Reshaping a minibinder, substitution by substitution

The target is a DUF2958 domain-containing protein from Pseudomonadota.

Target sequence: MLLLTKEILKKLPPIYTNCEKENNQIKVIVKFFLPGSSASWYATEYDPVEKLFFGFANLGDDEMAELGYFSLEELKSIRHPSISSLKVERDKFWNSNTSLDDVINFRKR

Starting binder sequence: NGLETFLALREILLELAYDPSVTREQFKKAKRKARRILYAADRDAVEGAGGDRELKKEIRRDFEEMAEGFRQVYLLFLALEEARQ

Predicted starting complex, target first:
Amino acid sequence: MLLLTKEILKKLPPIYTNCEKENNQIKVIVKFFLPGSSASWYATEYDPVEKLFFGFANLGDDEMAELGYFSLEELKSIRHPSISSLKVERDKFWNSNTSLDDVINFRKR
Amino acid sequence: NGLETFLALREILLELAYDPSVTREQFKKAKRKARRILYAADRDAVEGAGGDRELKKEIRRDFEEMAEGFRQVYLLFLALEEARQ
């Protein structure tokens, strides 16, 4: 599965676009997840030159979930620790108008 | 000035970690706000780097190290919270 489509690339603003905004004003454009786990990555911004996202990463521990950078190459390299055929996927049903506030407060997963 | 911003925010988080009235949700909210403020400072630093791609990478790496510093204060908060049980 492609992690990025042309449509998603058009929606993703550049890195720093949202840095002055409140969480309820920030859209999570795309969600990535590792099947067979609770690990999820929620991207709000992207640098296509560096292939670098900014967003909210939850690596399976809600208490440690946090805003930060994660790269396309990191996502592509991830495998489920027990089922090596399971790779990071893009959530095809994700609503790109979902607010970051809803994601950070676990109202949307 | 990303470092000065980081040190000021870290001091605030440390004060919150030692305040027994601060709930975990309040601390997490403050930590996330601090990361967002640091992200804006990161933007300003990267903008000041002009077209120097290697300097921009170094600035973003410094952001990750400073953000790790906020995570370490959160771990301290959790340890202090547990000690009060």

All structures and effects described here come from computational predictions assessed at the binding interface, with nothing measured.

1. What happens when the binder takes R43Y and R71V together? Arg43, on helix 2, rests against the target's Tyr16 and Cys19 and forms a salt bridge with Glu20. Arg71, on helix 3, lies against the target's Met64. Prediction: Computed binding goes down relative to the starting design, which remains the baseline. Tyr43 keeps the packing but has no charge to offer Glu20, and the short Val71 hardly reaches Met64. Salt bridges from the binder's Arg35 and Arg60 also disappear, so the cost cannot be assigned to either substitution.

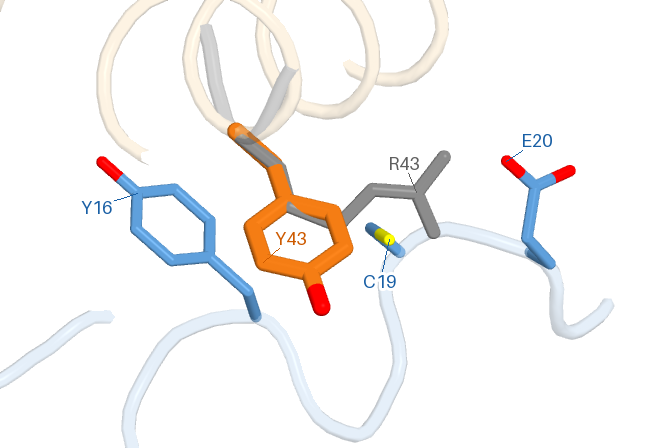
R43Y beside the target's Tyr16, Cys19 and Glu20, with the old side chain gray, the new one orange and target residues blue. Only one of the repeated predictions is pictured each time, with dashes for its possible hydrogen bonds; the description keeps to bonds found in a majority of the models.

2. Does E64D matter on helix 3? The binder's Glu64 leans on the target's Tyr69 and hydrogen-bonds to its backbone. Prediction: Computed binding stays about level, and the baseline stands. Aspartate, one carbon shorter, loses the hydrogen bond and only grazes Tyr69, which suggests that this contact contributes little.

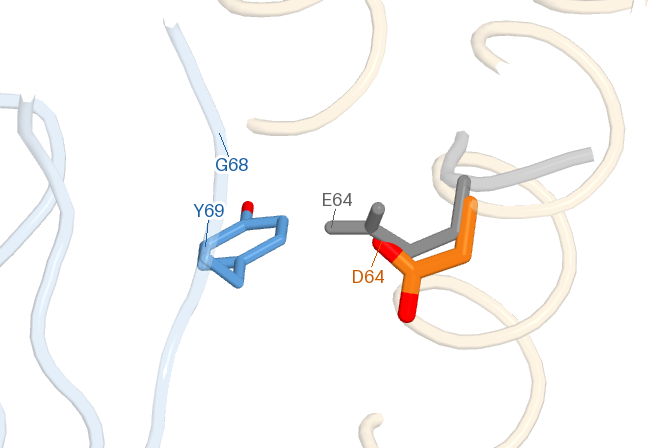
E64D with the target's Gly68 and Tyr69.

3. How does R43H fare on its own? It replaces the binder arginine that spans the target's Tyr16, Cys19 and Glu20. Prediction: The substitution is expected to reduce affinity sharply and is dropped. His43 still touches Tyr16 and Cys19, but the salt bridge is gone. Being shorter and mostly uncharged, histidine is probably a poor partner for Glu20.

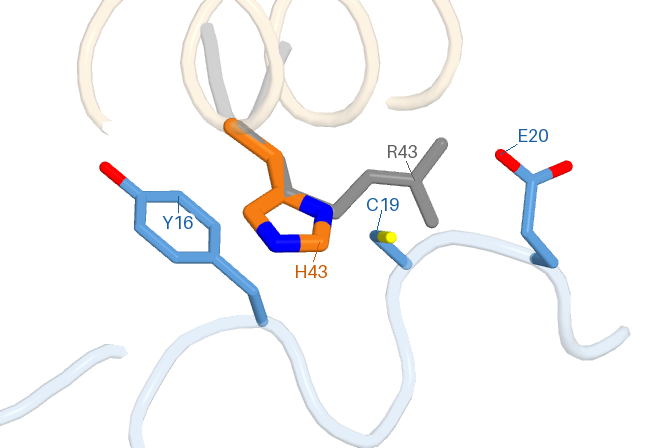
R43H near the target's Tyr16, Cys19 and Glu20.

4. What do G2D and Y39R do as a pair? The binder's Gly2, on helix 1, has no lasting target contact. Tyr39, on helix 2, nestles among the target's Ile15, Tyr16, Cys19, Glu45, Phe54 and Tyr69, hydrogen-bonding to Glu45 and the Tyr16 backbone. Prediction: The pair is predicted to destabilize the complex, so neither is kept. Asp2 also stays clear of the target. Arg39 forms a salt bridge with Glu45 and a hydrogen bond to Tyr69, but packs only on Tyr16 and Phe54. Poorer filling of this pocket is the likelier cause, though the pairing leaves that unproven.

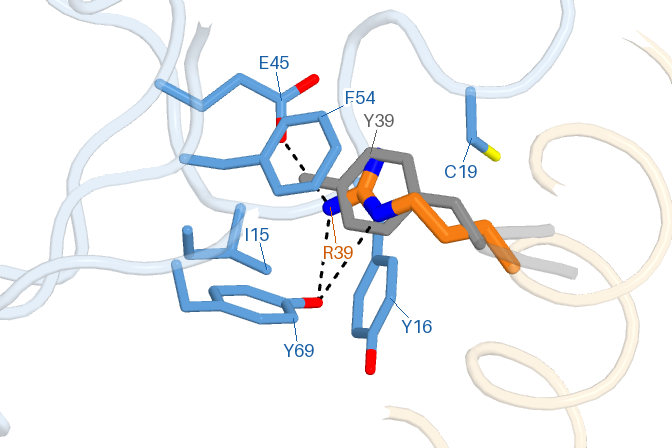
Y39R among the target's Ile15, Tyr16, Cys19, Glu45, Phe54 and Tyr69.

5. What about Y74H, farther along helix 3? The binder's Tyr74 lies on the target's Met64 and hydrogen-bonds to both the side chain and backbone of Glu63. Prediction: Computed binding goes up, and this design becomes the baseline. His74 gives up the backbone bond, keeps its other contacts and now packs against Glu63, as do the binder's Lys28 and Leu78. The smaller ring may let the surfaces settle closer here, although the binder's Arg35 loses its salt bridge to Glu66.

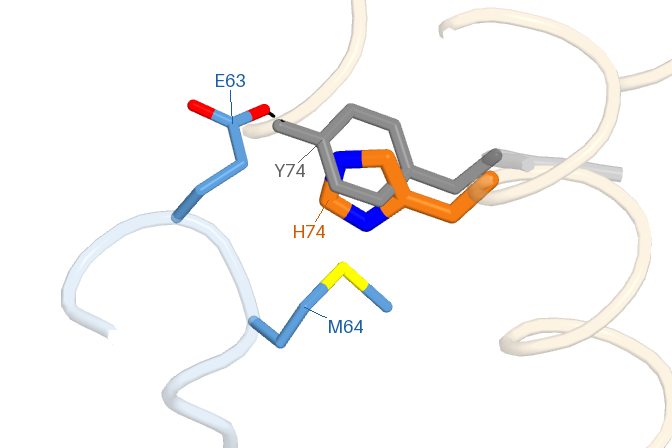
Y74H beside the target's Glu63 and Met64.

6. Does the binder notice V46A? Val46, on helix 2, sits against the target's Tyr16. Prediction: Expected affinity is essentially unchanged, and valine stays. Ala46 still reaches Tyr16, so a small nonpolar side chain seems sufficient.

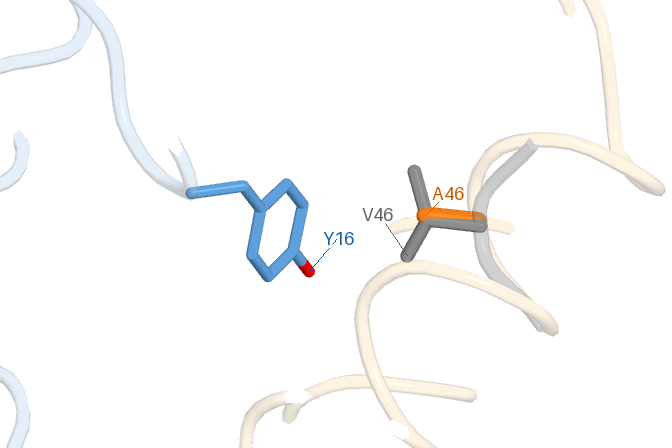
V46A next to the target's Tyr16.

7. How does E64D behave now that His74 is in place? In this baseline, the binder's Glu64 rests on the target's Tyr69 without a hydrogen bond. Prediction: Again, computed binding hardly moves, and the substitution is set aside. Asp64 draws back from Tyr69, reinforcing the impression of a peripheral position.

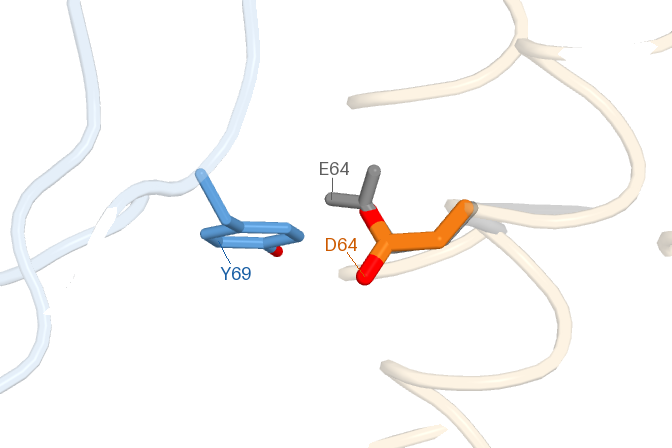
E64D alongside the target's Tyr69.

8. What follows from combining Y39S with L78F? The binder's Tyr39 fills the pocket around the target's Tyr16, Glu45 and Phe54, while Leu78, on helix 3, touches the target's Glu63. Prediction: Together they are predicted to destabilize the complex severely, and both are discarded. Phe78 extends its contact to Met64, but Ser39 merely brushes Tyr16, Cys19 and Phe54 and makes neither of tyrosine's hydrogen bonds. The emptied pocket is the natural suspect, though this step cannot separate the two effects.

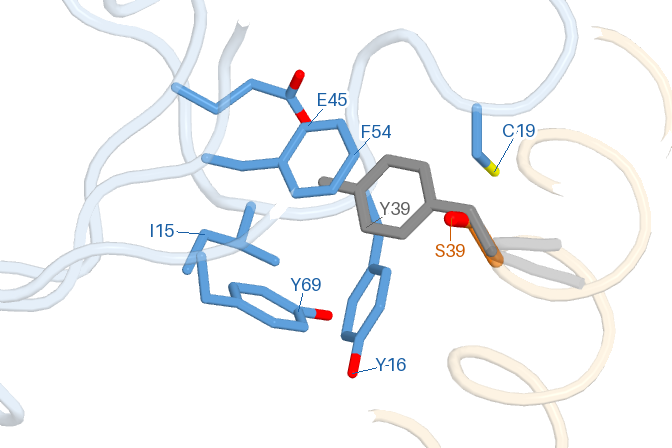
Y39S amid the target's Ile15, Tyr16, Cys19, Glu45, Phe54 and Tyr69.

9. What does R43P do within helix 2? The binder's Arg43 still packs on the target's Tyr16 and Cys19 and pairs with Glu20. Prediction: Computed binding goes down steeply, and arginine is retained. The variant cannot be placed reliably on the target, so its contacts are unknown. Proline removes the charge and lacks the backbone NH that a helix relies on, so it may also distort this binding helix.

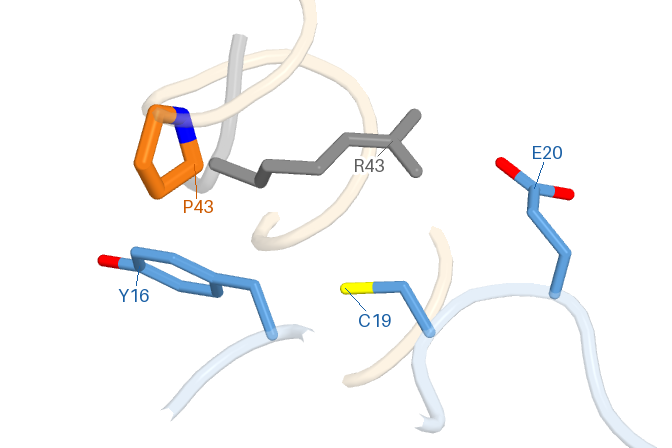
R43P laid onto the earlier design's pose, with the target's Tyr16, Cys19 and Glu20.

10. How does helix 3 respond to R60L? The binder's Arg60 forms a salt bridge with the target's Asp47, hydrogen-bonds to Tyr16 and packs on Tyr69. Prediction: This substitution is expected to enhance affinity and joins the baseline. Leu60 keeps only the Tyr69 packing, while the binder's Lys56 takes over the bridge to Asp47. A nonpolar side chain may suit the aromatic surface without the cost of partly burying a charge, and Asp47 still has a partner.

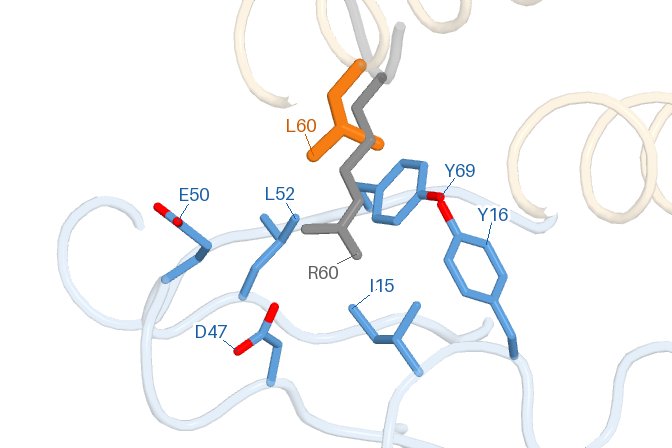
R60L with the target's Ile15, Tyr16, Asp47, Glu50, Leu52 and Tyr69.

11. What is the effect of Y39H? The binder's Tyr39 lays its ring in the target's pocket and hydrogen-bonds to Glu45 and the Tyr16 backbone. Prediction: Computed binding is much the same, so tyrosine remains. His39 loses Ile15, Cys19 and the backbone bond, yet packs on Tyr16, Phe54 and Tyr69 and hydrogen-bonds to Glu45 and Tyr69. An aromatic ring able to bond with Glu45 may be the essential feature.

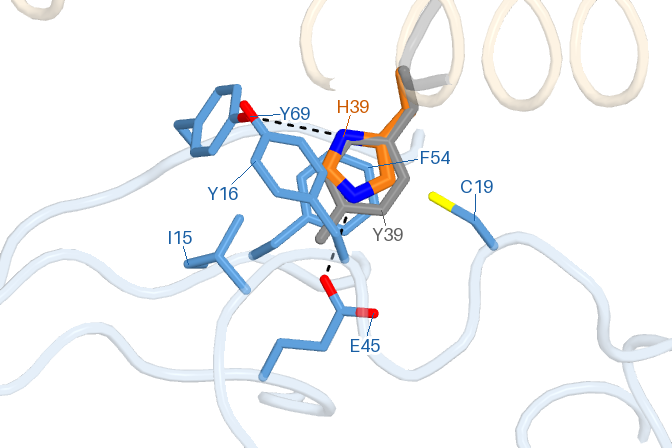
Y39H surrounded by the target's Ile15, Tyr16, Cys19, Glu45, Phe54 and Tyr69.

12. What if R32I accompanies Y39R on helix 2? The binder's Arg32 packs on the target's Phe56 and Ile104, hydrogen-bonds to the Ala65 backbone and forms a salt bridge with Glu66. Tyr39 occupies its usual pocket by Glu45. Prediction: A large drop in affinity is expected, and the baseline holds. Ile32 retains only Ile104, while Arg39 again pairs with Glu45 at the expense of packing. The drop exceeds that in step 4, hinting that R32I adds harm, but the baseline and partner substitution both differ.

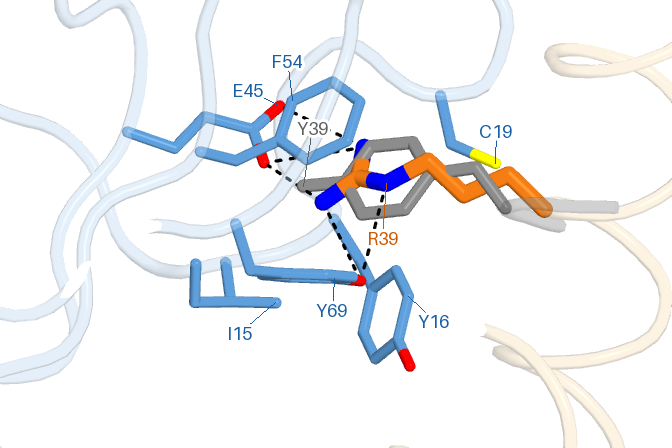
Y39R with the target's Ile15, Tyr16, Cys19, Glu45, Phe54 and Tyr69.

13. Does L60M make a difference? The binder's Leu60, on helix 3, lies against the target's Tyr69. Prediction: The complex is predicted to be about as stable as before, and leucine stays. Met60 makes the same contact, so nonpolar character probably counts for more here than exact shape.

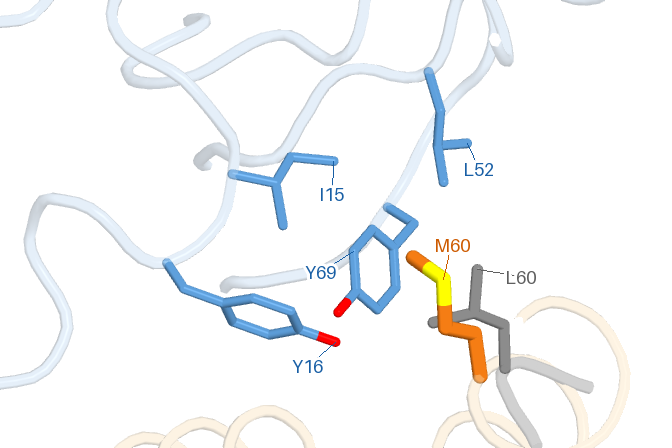
L60M near the target's Ile15, Tyr16, Leu52 and Tyr69.

14. How do R36K and D42E, both on helix 2, work out together? The binder's Arg36 hydrogen-bonds to the backbone of the target's Asn18 and Lys21 and rests on Leu67. Asp42 packs against and hydrogen-bonds to the target's Tyr16 and Tyr69. Prediction: The pair is predicted to stabilize the complex, and both enter the baseline. Lys36 trades the Asn18 bond for one to Asn23, while Glu42 keeps the partners aspartate had. Glutamate's extra reach might ease the bonding geometry, but the contacts do not clearly explain the gain, and neither substitution can claim it alone.

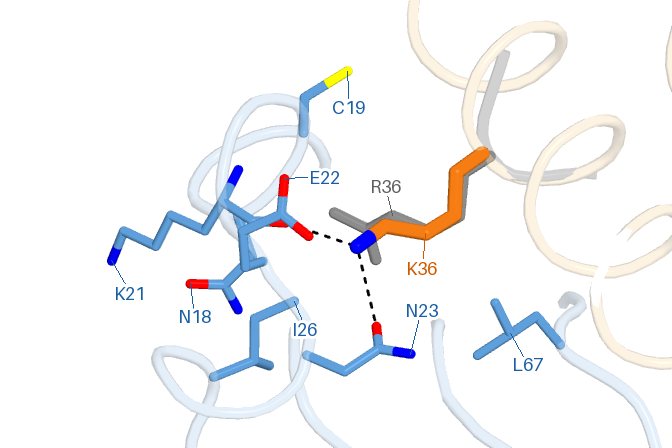
R36K among the target's Asn18, Cys19, Lys21, Glu22, Asn23, Ile26 and Leu67.

15. What comes of removing a charge with E64Q? By now the binder's Glu64, on helix 3, only skims the target's Tyr69. Prediction: Computed binding shows no real shift, and the substitution is not adopted. Gln64 has no persistent target contact, consistent with a position where neither length nor charge matters much.

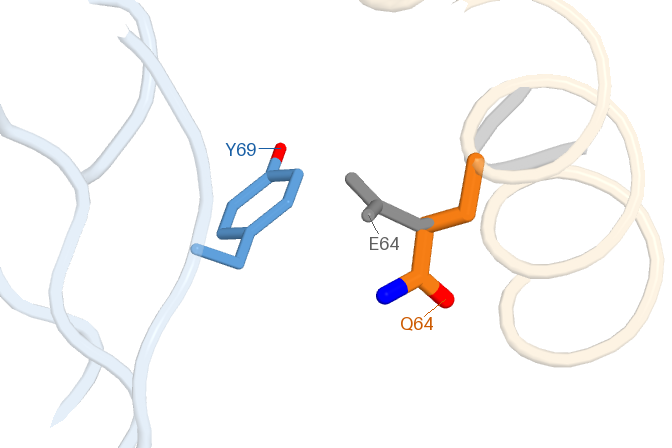
E64Q and the target's Tyr69.

16. What happens on restoring tyrosine with H74Y? The binder's His74 hydrogen-bonds to the target's Glu63 and packs on Glu63 and Met64. Prediction: Affinity is expected to stay about the same, and histidine is kept. Tyr74 bonds to the Glu63 backbone and touches Met64, while the binder's Lys28 and Leu78 stop packing on Glu63. That undoes the closer fit of step 5 at no clear cost, so histidine's advantage may depend on the surrounding design, and its explanation remains uncertain.

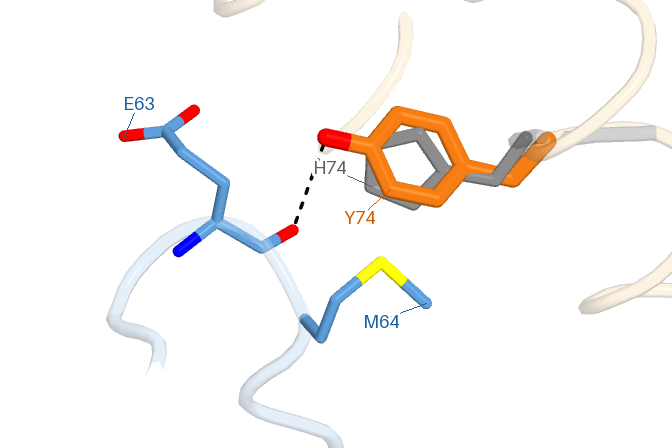
H74Y next to the target's Glu63 and Met64.

17. What does Y39S do by itself? The binder's Tyr39 contacts the target's Ile15, Tyr16, Cys19, Glu45 and Phe54, with its hydrogen bonds intact. Prediction: Computed binding goes down dramatically, and tyrosine is retained. Ser39 is too short to fill the pocket or bond with Glu45, which probably explains the loss. This substitution alone could therefore account for the result in step 8.

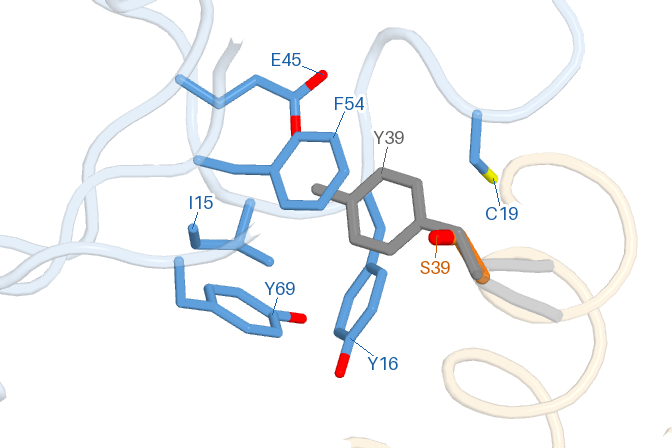
Y39S with the target's Ile15, Tyr16, Cys19, Glu45, Phe54 and Tyr69.

18. How does L75Y play out on helix 3? The binder's Leu75 packs against the target's Met64. Prediction: The predicted stability of the complex barely changes, leaving the baseline as it is. Tyr75 also rests on Met64, and the binder's Arg71 gains a salt bridge to Glu66 without evident benefit. The site seems to accept either bulky side chain.

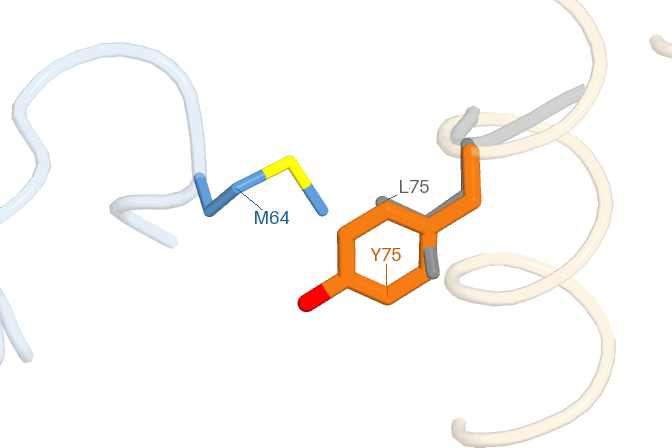
L75Y beside the target's Met64.

The best design overall is the one from step 14, carrying R36K, D42E, R60L and Y74H. Its computed binding is far stronger than the starting design's, and its interface is predicted with confidence.

Final binder sequence: NGLETFLALREILLELAYDPSVTREQFKKAKRKARKILYAAERDAVEGAGGDRELKKEILRDFEEMAEGFRQVHLLFLALEEARQ

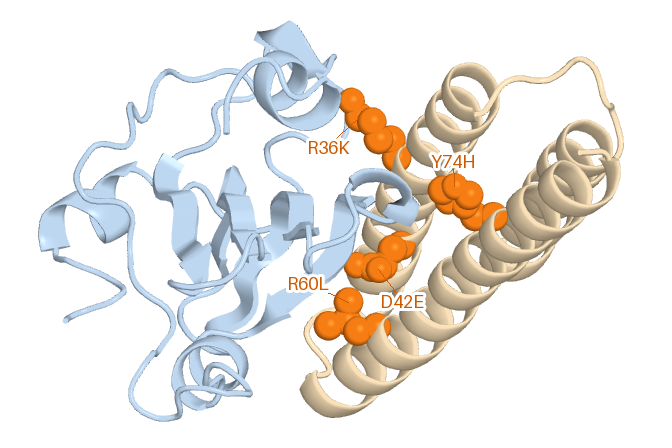
The final complex, with the target pale blue, the binder pale orange and side chains that differ from the start shown as orange spheres.

So what does this target want? The predictions favor, above all, two features on the binder's helix 2: an aromatic hydrogen-bonding residue at position 39, tyrosine or histidine, in the pocket by the target's Tyr16, Glu45 and Phe54, and arginine at 43 to reach Glu20. Lys36 and Glu42 are favored as a pair, bonding to the target's loop around Lys21 and to its Tyr16 and Tyr69, respectively.

On helix 3, the predictions favor leucine or methionine at 60 against the target's Tyr69, and a hydrogen-bonding ring at 74 beside Glu63 and Met64. The binder's Arg24, Lys28, Lys31, Arg53 and Lys56 meet the target's acidic residues, though their individual value is untested. Positions 46, 64 and 75 tolerate the substitutions tried.

The choices to avoid, by these predictions, are serine at 39 and histidine or proline at 43. Arginine at 39, tyrosine at 43 and isoleucine at 32 are also suspect, though each appears only alongside another substitution.